Designing a minibinder against a C40 family peptidase

The target is a C40 family peptidase from Periweissella, possibly a single domain of it: MKKLRTLFLTTAIILGISATTIATTQVTASANHVSNTQNKYANVANYARRSVGTRYVWGGTTPRGFDCSGFVQYVFRMAAGKNLPRTAQQQSLVVRPINVRDAKAGDLLFWGSRGRSYHVAISLGNGNFINAVNPRVGVNINHMGAPTFAGRLN

The starting binder has 83 residues: EEEEDDILSEEEGVEPFLELDEAARRAGRGGILSAPMYNLAMQMSPRKLLRVYRKVAPRMEDPDTREDLEELVLRRLEEAAAQ

Predicted starting complex, target first:
Amino acid sequence: MKKLRTLFLTTAIILGISATTIATTQVTASANHVSNTQNKYANVANYARRSVGTRYVWGGTTPRGFDCSGFVQYVFRMAAGKNLPRTAQQQSLVVRPINVRDAKAGDLLFWGSRGRSYHVAISLGNGNFINAVNPRVGVNINHMGAPTFAGRLN
Amino acid sequence: EEEEDDILSEEEGVEPFLELDEAARRAGRGGILSAPMYNLAMQMSPRKLLRVYRKVAPRMEDPDTREDLEELVLRRLEEAAAQ
Repeated sequence: MKKLRTLFLTTAIILGISATTIATTQVTASANHVSNTQNKYANVANYARRSVGTRYVWGGTTPRGFDCSGFVQYVFRMAAGKNLPRTAQQQSLVVRPINVRDAKAGDLLFWGSRGRSYHVAISLGNGNFINAVNPRVGVNINHMGAPTFAGRLN
Repeated sequence: EEEEDDILSEEEGVEPFLELDEAARRAGRGGILSAPMYNLAMQMSPRKLLRVYRKVAPRMEDPDTREDLEELVLRRLEEAAAQ
């Protein structure tokens, strides 16, 4: 009876557990891949919002007080295990430069040319960003600050 | 870190200050040093910051922002003299 071979081919299609598993795995893998590619550091941007109102301290790298690059360094370490260098200048050298209008949540924004940057912020997307501002303000969210370029981390 | 005060030449400090001051005024954010202006100033030695201030101050249109920069310059010079 050829139905046993047909059942085997139907079982190979019902290795649709495998096809379902493959489809589920592919969908899950594709969703994770798309999520990881498009939003790799989006969680860093969300984490950074927790620091709104934290004091500005020149040379500061902890919640006791941040400067601009110390804030970025802290947030990336805490939210993503990503170890960035200490200064805005050094941070500008470890990113892939991108156009400011293409910045997404979790990208970095720099003032001053690459290798000579003097200020850095974390993009929240849509022209919004978070940074350690100055001693009068501390960490706050700003809009449309005219950064020189943006940078994307690997 | 204070020893690393020469990231920017004096000329590289002047034009960014004026551009940042204009951008802040156009955005309605004048009256204090913006984040980039403050952080640019802090990258300079106190003496370089004074020289840059003397060049930019006559061209800064917002007197409150200019005063804020002047206060920073004076504070930086006082701290340097106390060392």

The site is built mostly from loops and strands. The binder's second helix lies against the target's Tyr56, Trp58, Trp111, Tyr118 and His119, while acidic binder residues pair with the target's Arg116 and Arg136. All structures and outcomes here are model predictions, untested by experiment. Each round alters the best design so far, called the incumbent, and only improvements are carried forward.

In round 1, the Leu20→Val, Arg29→Tyr form of the binder is predicted to grip the target less tightly. Leu20 rests against the target's Tyr118, which the shorter valine hardly reaches. Arg29 hydrogen-bonds to the backbone of the target's His143, which tyrosine only brushes. Either loss could be responsible, and the starting design stays.

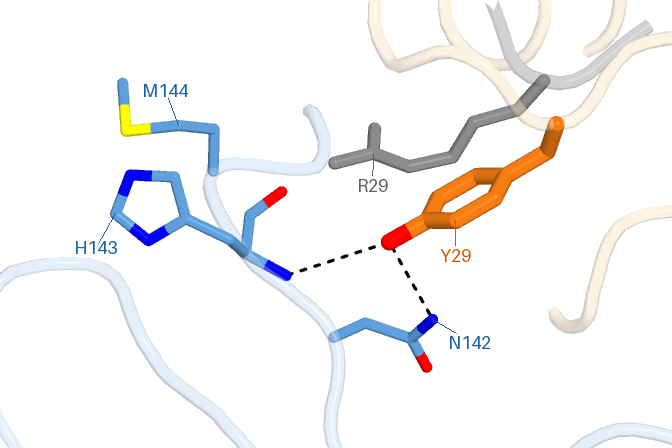
Arg29→Tyr, with the old side chain in gray, the new one in orange, and the target's Asn142, His143 and Met144 in blue. Only one of the repeated predictions is pictured each time, with dashes for its possible hydrogen bonds; a bond that most other predictions lack is treated as absent in the text.

In round 2, assuming the binder acquires Ile32→Glu and Asn39→Ser, the complex is expected to be more stable. Loop position 32 goes from packing against the target's Arg136 to forming a salt bridge with it. In the second helix, serine keeps the hydrogen bond to the target's His119 but gives up asparagine's contacts with Tyr56, Cys68 and Val133. Elsewhere, binder Pro16 meets target Tyr118, and binder Leu33 loses its backbone hydrogen bond to target Asn134. The charge pair or the smaller side chain may help, but this round cannot separate them. Both enter the incumbent.

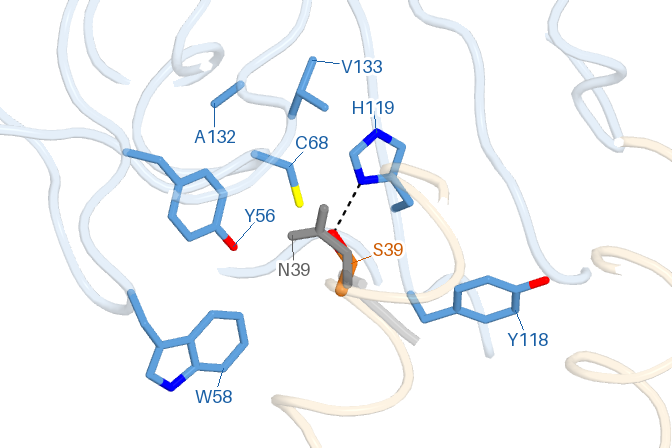
Asn39→Ser among target residues including Tyr56, Cys68, His119 and Val133.

In round 3, the Glu3→Asp variant is predicted to roughly keep the incumbent's affinity. Neither acid, in the loop at the binder's N-terminus, makes lasting contact with the target. Glu3 stays.

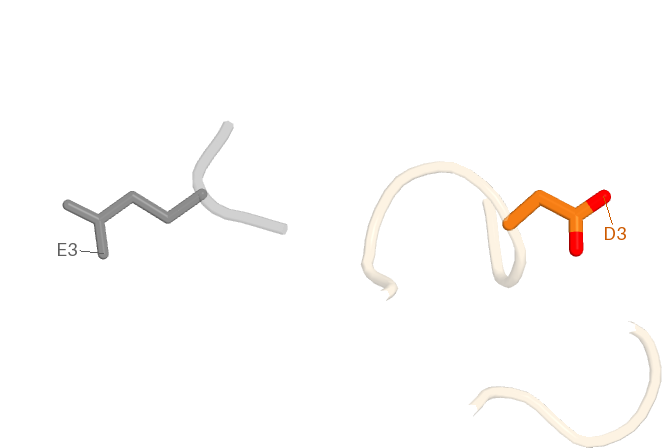
Glu3→Asp, with the old binder laid onto the new pose and no target residue close enough to draw.

In round 4, the Pro36→Tyr, Tyr38→Trp form grips far less tightly in the model. Both second-helix positions keep their target partners: Trp111 and His119 for 36, and Tyr56, Asn134 and Pro135 for 38. However, although binder Ser39 gains target Tyr118, the Glu32 salt bridge breaks, and binder Ala35 and Gln43 leave target Val133 and Trp58, respectively. The larger rings may keep the helix from seating properly.

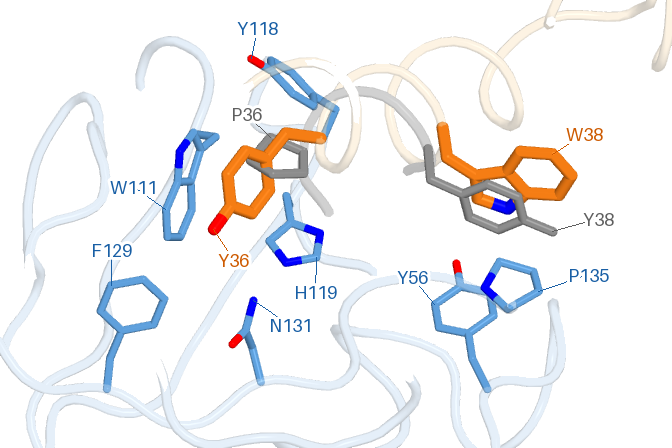
Pro36→Tyr and Tyr38→Trp, with target residues including Tyr56, Trp111, His119 and Pro135.

In round 5, with Glu70→Trp, the complex is computed to be about as stable as before. Neither residue at this fourth-helix position engages the target steadily. Binder Glu32 loses its bridge to target Arg136 at no evident cost, suggesting that this pair contributes little. Glu70 stays.

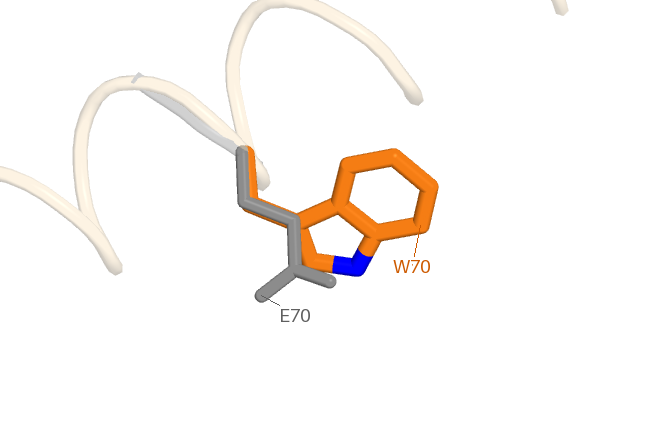
Glu70→Trp, with the old binder laid onto the new pose and no target residue near enough to show.

In round 6, the Leu20→Val, Pro36→Glu variant is predicted to lose affinity. Valine again falls short of the target's Tyr118, while Glu36 keeps target Trp111 but loses His119. The binder shifts, and its salt bridges to target Arg116 and Arg136 break, although its Leu33 backbone bond returns. A charge beside an aromatic surface may be unwelcome, but the shortened residue 20 could equally be at fault.

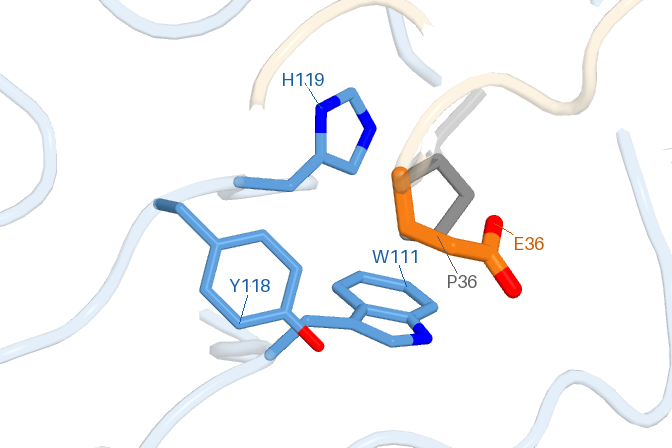
Pro36→Glu beside the target's Trp111, Tyr118 and His119.

In round 7, the Met42→Ile form is expected to grip about as tightly as the incumbent. Both side chains lie against the target's Trp58, whose broad ring apparently accepts either a flexible or a branched hydrophobic partner. Met42 stays.

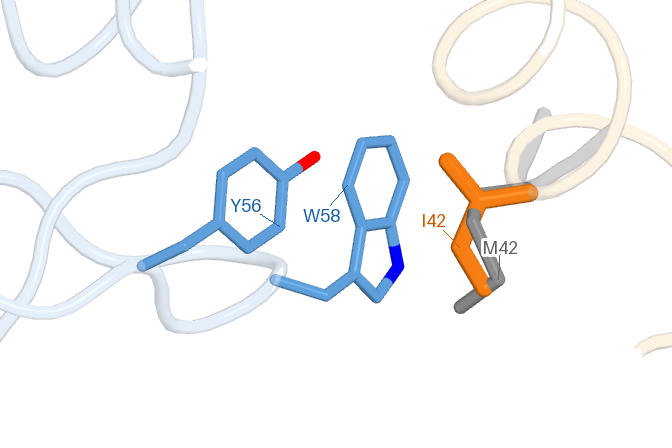
Met42→Ile beside the target's Tyr56 and Trp58.

In round 8, Ile7→Leu leaves the modelled complex about as stable as before. This loop residue exchanges packing against the target's Gln89 and Arg116 for a backbone hydrogen bond to Arg116, seemingly an even trade. Ile7 stays.

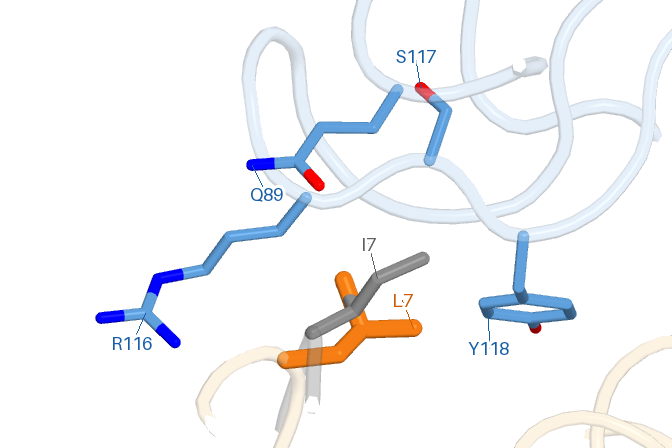
Ile7→Leu near the target's Gln89, Arg116, Ser117 and Tyr118.

In round 9, the Glu12→Gln, Ser39→Leu variant is predicted to lose a great deal of affinity. It cannot be placed reliably on the target, so its contacts are unknown. Glutamine lacks the charge that pairs Glu12 with target Arg116, and leucine adds bulk while removing the hydroxyl that bonds to target His119. Either could contribute.

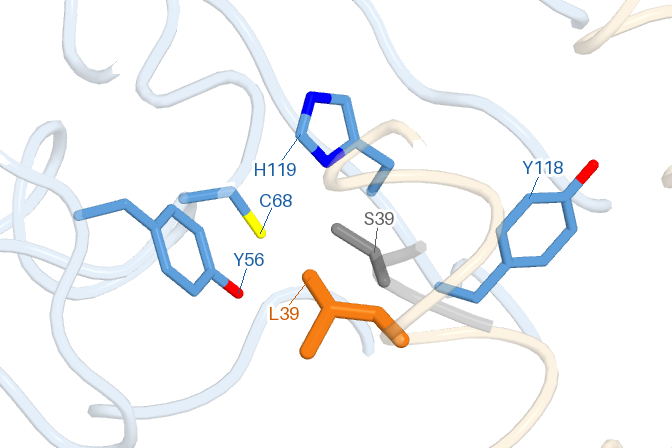
Ser39→Leu with the target's Tyr56, Cys68, Tyr118 and His119.

In round 10, the Tyr38→Lys, Met42→Ile form is computed to grip far less tightly. No trustworthy bound arrangement emerges. Since Met42→Ile is tolerated alone, suspicion falls on lysine, which replaces a ring nestled against the target's Tyr56, Asn134 and Pro135 with a flexible, charged chain.

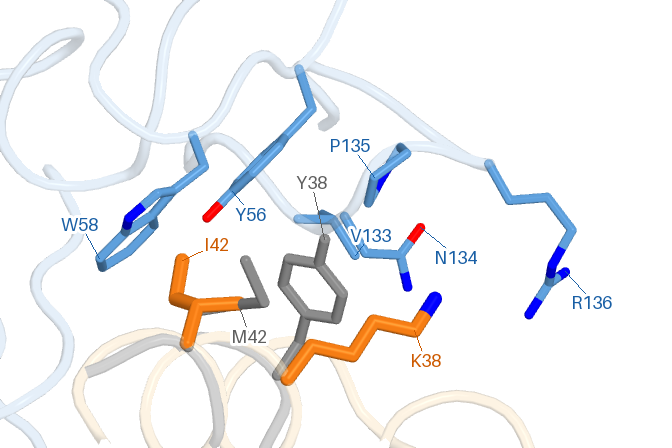
Tyr38→Lys and Met42→Ile laid onto the earlier design's pose, with target residues including Tyr56, Trp58, Asn134 and Pro135.

In round 11, assuming the binder acquires Ser39→Asp, the complex is expected to be less stable. Aspartate keeps the hydrogen bond to the target's His119, adds one to Tyr56 and touches Cys68. Extra contacts are not automatically a benefit: stripping water from a carboxylate may cost more than the new bonds repay.

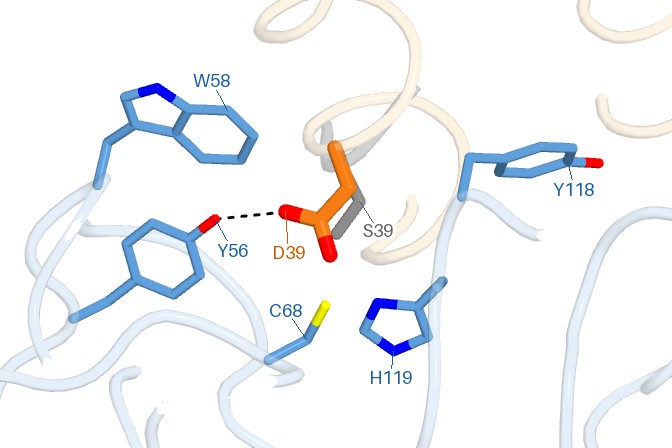
Ser39→Asp among the target's Tyr56, Trp58, Cys68, Tyr118 and His119.

In round 12, the Glu32→Ser, Gln43→Ala variant loses predicted affinity. Serine scarcely reaches the target's Arg136. Gln43, in the second helix, lies against target Trp58 and Tyr118 and hydrogen-bonds to the latter's backbone, and alanine gives up nearly all of this. Binder Pro16 also leaves Tyr118, while the Leu33 backbone bond returns. Given round 5, losing glutamine is the likelier cause, though it is not isolated.

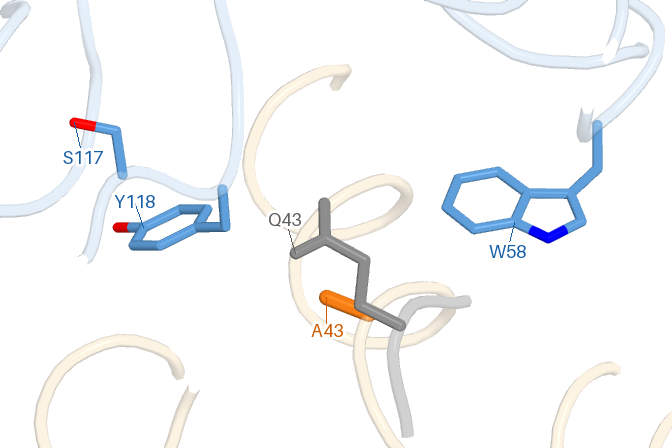
Gln43→Ala beside the target's Trp58, Ser117 and Tyr118.

In round 13, the Tyr38→Arg form is predicted to grip far less tightly. Arginine still touches the target's Tyr56, Asn134 and Pro135, so the contacts alone do not explain the drop. Together with the lysine result, it suggests that this patch prefers a neutral ring to a positively charged chain.

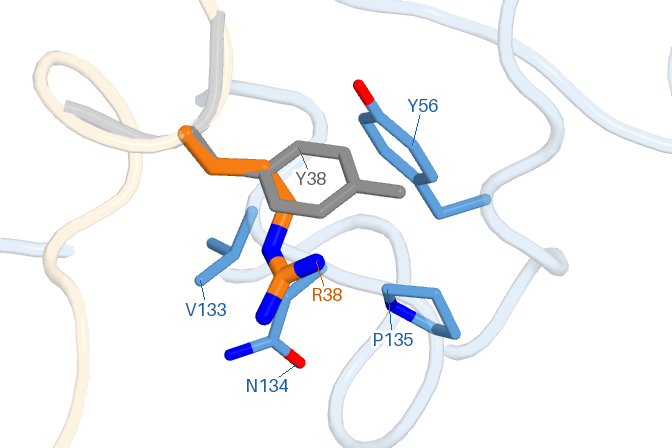
Tyr38→Arg with the target's Tyr56, Val133, Asn134 and Pro135.

In round 14, with Gly13→Val and Phe17→Met, the complex is computed to be more stable. Neither first-helix position holds a steady target contact, before or after. The effect may be indirect, through repacking of the binder, since its Leu8 now meets the target's Tyr118 as its Pro16 withdraws. Both substitutions join the incumbent, their separate shares unknown.

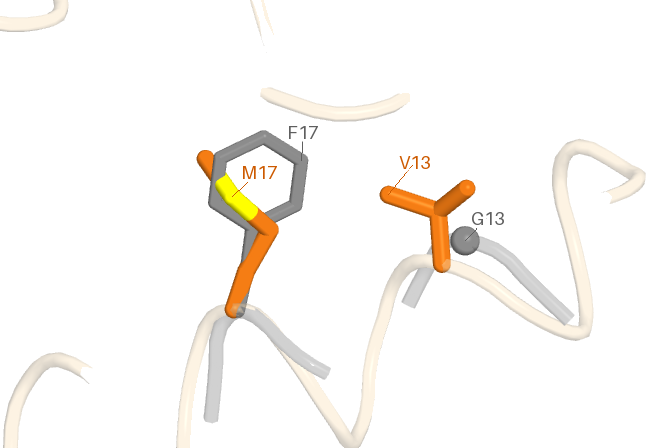
Gly13→Val and Phe17→Met, with no target residue close enough to draw.

In round 15, the Leu33→Lys, Pro36→Gln variant is expected to lose much of its affinity. Its position on the target becomes uncertain. In the incumbent, Leu33 makes a backbone hydrogen bond to target Asn134, and Pro36 sits against target Trp111 and His119. Two long polar replacements may unsettle this junction between loop and helix.

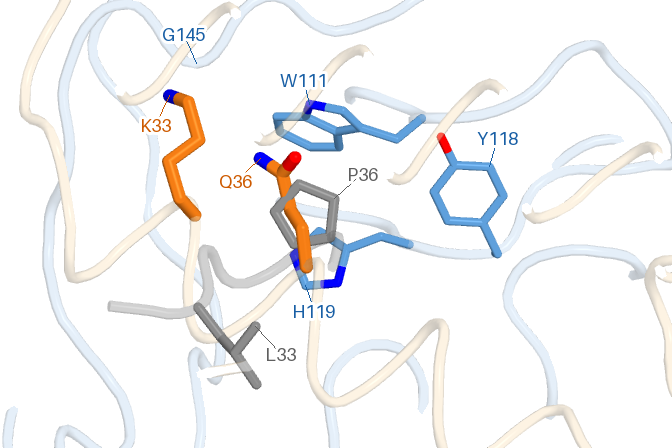
Pro36→Gln and Leu33→Lys laid onto the earlier design's pose, with the target's Trp111, Tyr118, His119 and Gly145.

In round 16, the Glu32→Leu form grips about as tightly in the model. Leucine rests against the target's Arg136 in place of the salt bridge. Arginine offers a hydrocarbon stem as well as a charge, which may be why either partner serves. Glu32 stays.

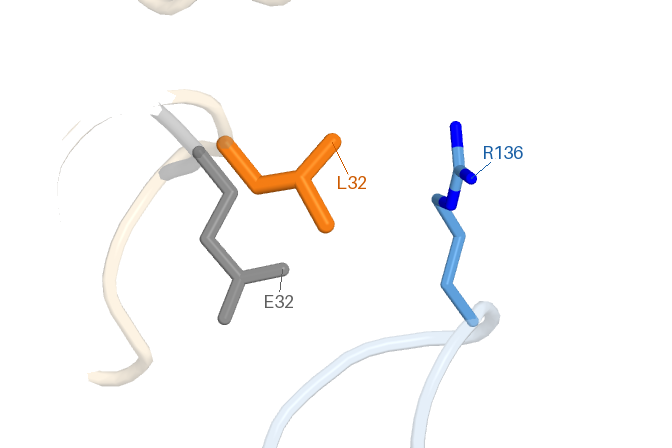
Glu32→Leu beside the target's Arg136.

In round 17, assuming the binder acquires Glu12→Leu and Pro36→Ala, the complex is predicted to be far less stable. Leucine cannot form the salt bridge to the target's Arg116, and alanine keeps target Trp111 but loses His119. Binder Leu8 also comes away from target Arg116 and Tyr118. With both regions disturbed, neither substitution can be singled out.

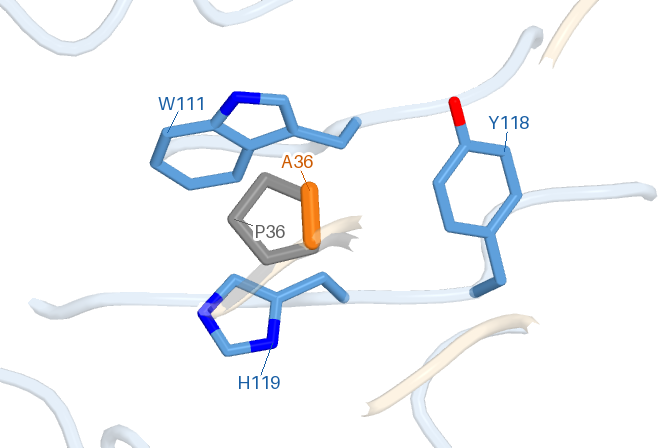
Pro36→Ala beside the target's Trp111, Tyr118 and His119.

In round 18, the Pro16→Ala variant is predicted to gain affinity. Both residues only graze the target's Tyr118, so direct contacts offer no explanation. Alanine restores the backbone NH that proline lacks and may steady the first helix. The substitution is kept.

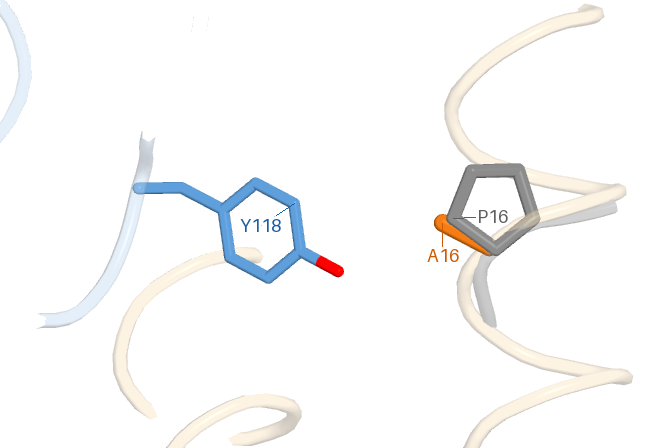
Pro16→Ala near the target's Tyr118.

The best design overall carries Gly13→Val, Pro16→Ala, Phe17→Met, Ile32→Glu and Asn39→Ser. It is predicted to bind far better than the starting design, with a confidently modelled interface.

Its sequence is: EEEEDDILSEEEVVEAMLELDEAARRAGRGGELSAPMYSLAMQMSPRKLLRVYRKVAPRMEDPDTREDLEELVLRRLEEAAAQ

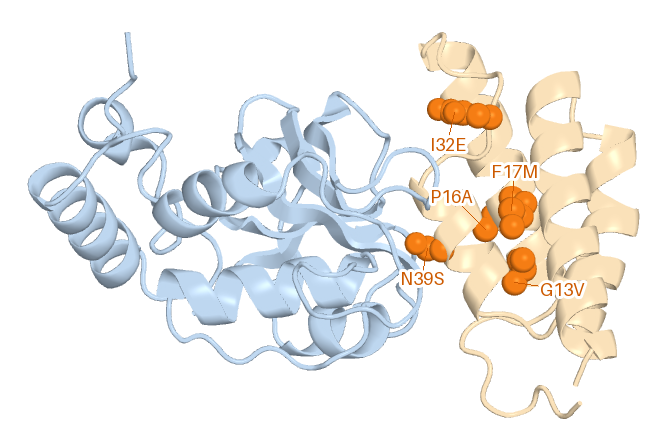
The whole final complex, with the target in pale blue, the binder in pale orange and side chains that differ from the start as orange spheres.

The predictions favor a binder whose second helix fits closely against the target's aromatic residues. The clearest preferences are tyrosine at binder position 38, against target Tyr56, Asn134 and Pro135, and a small, neutral hydrogen-bonding residue at 39, facing target His119. Binder Pro36 and Gln43 look worth keeping, though they are changed only alongside other residues. Ala35 and Leu40 add hydrophobic packing, and position 42 accepts methionine or isoleucine against target Trp58.

Around that helix, the favored design has Glu12 paired with target Arg116, Leu8 and Leu20 against target Tyr118, and Arg29 bonded to the backbone of target His143, although none is assessed alone. Position 32 can meet target Arg136 with glutamate or leucine, and first-helix residues with little target contact can still improve predicted binding. The models argue against positive charge at 38 and aspartate at 39 and, more tentatively, against bulk at 36, 38 or 39 beyond the present residues, shorter side chains at 20 or 43, and loss of the acid at 12.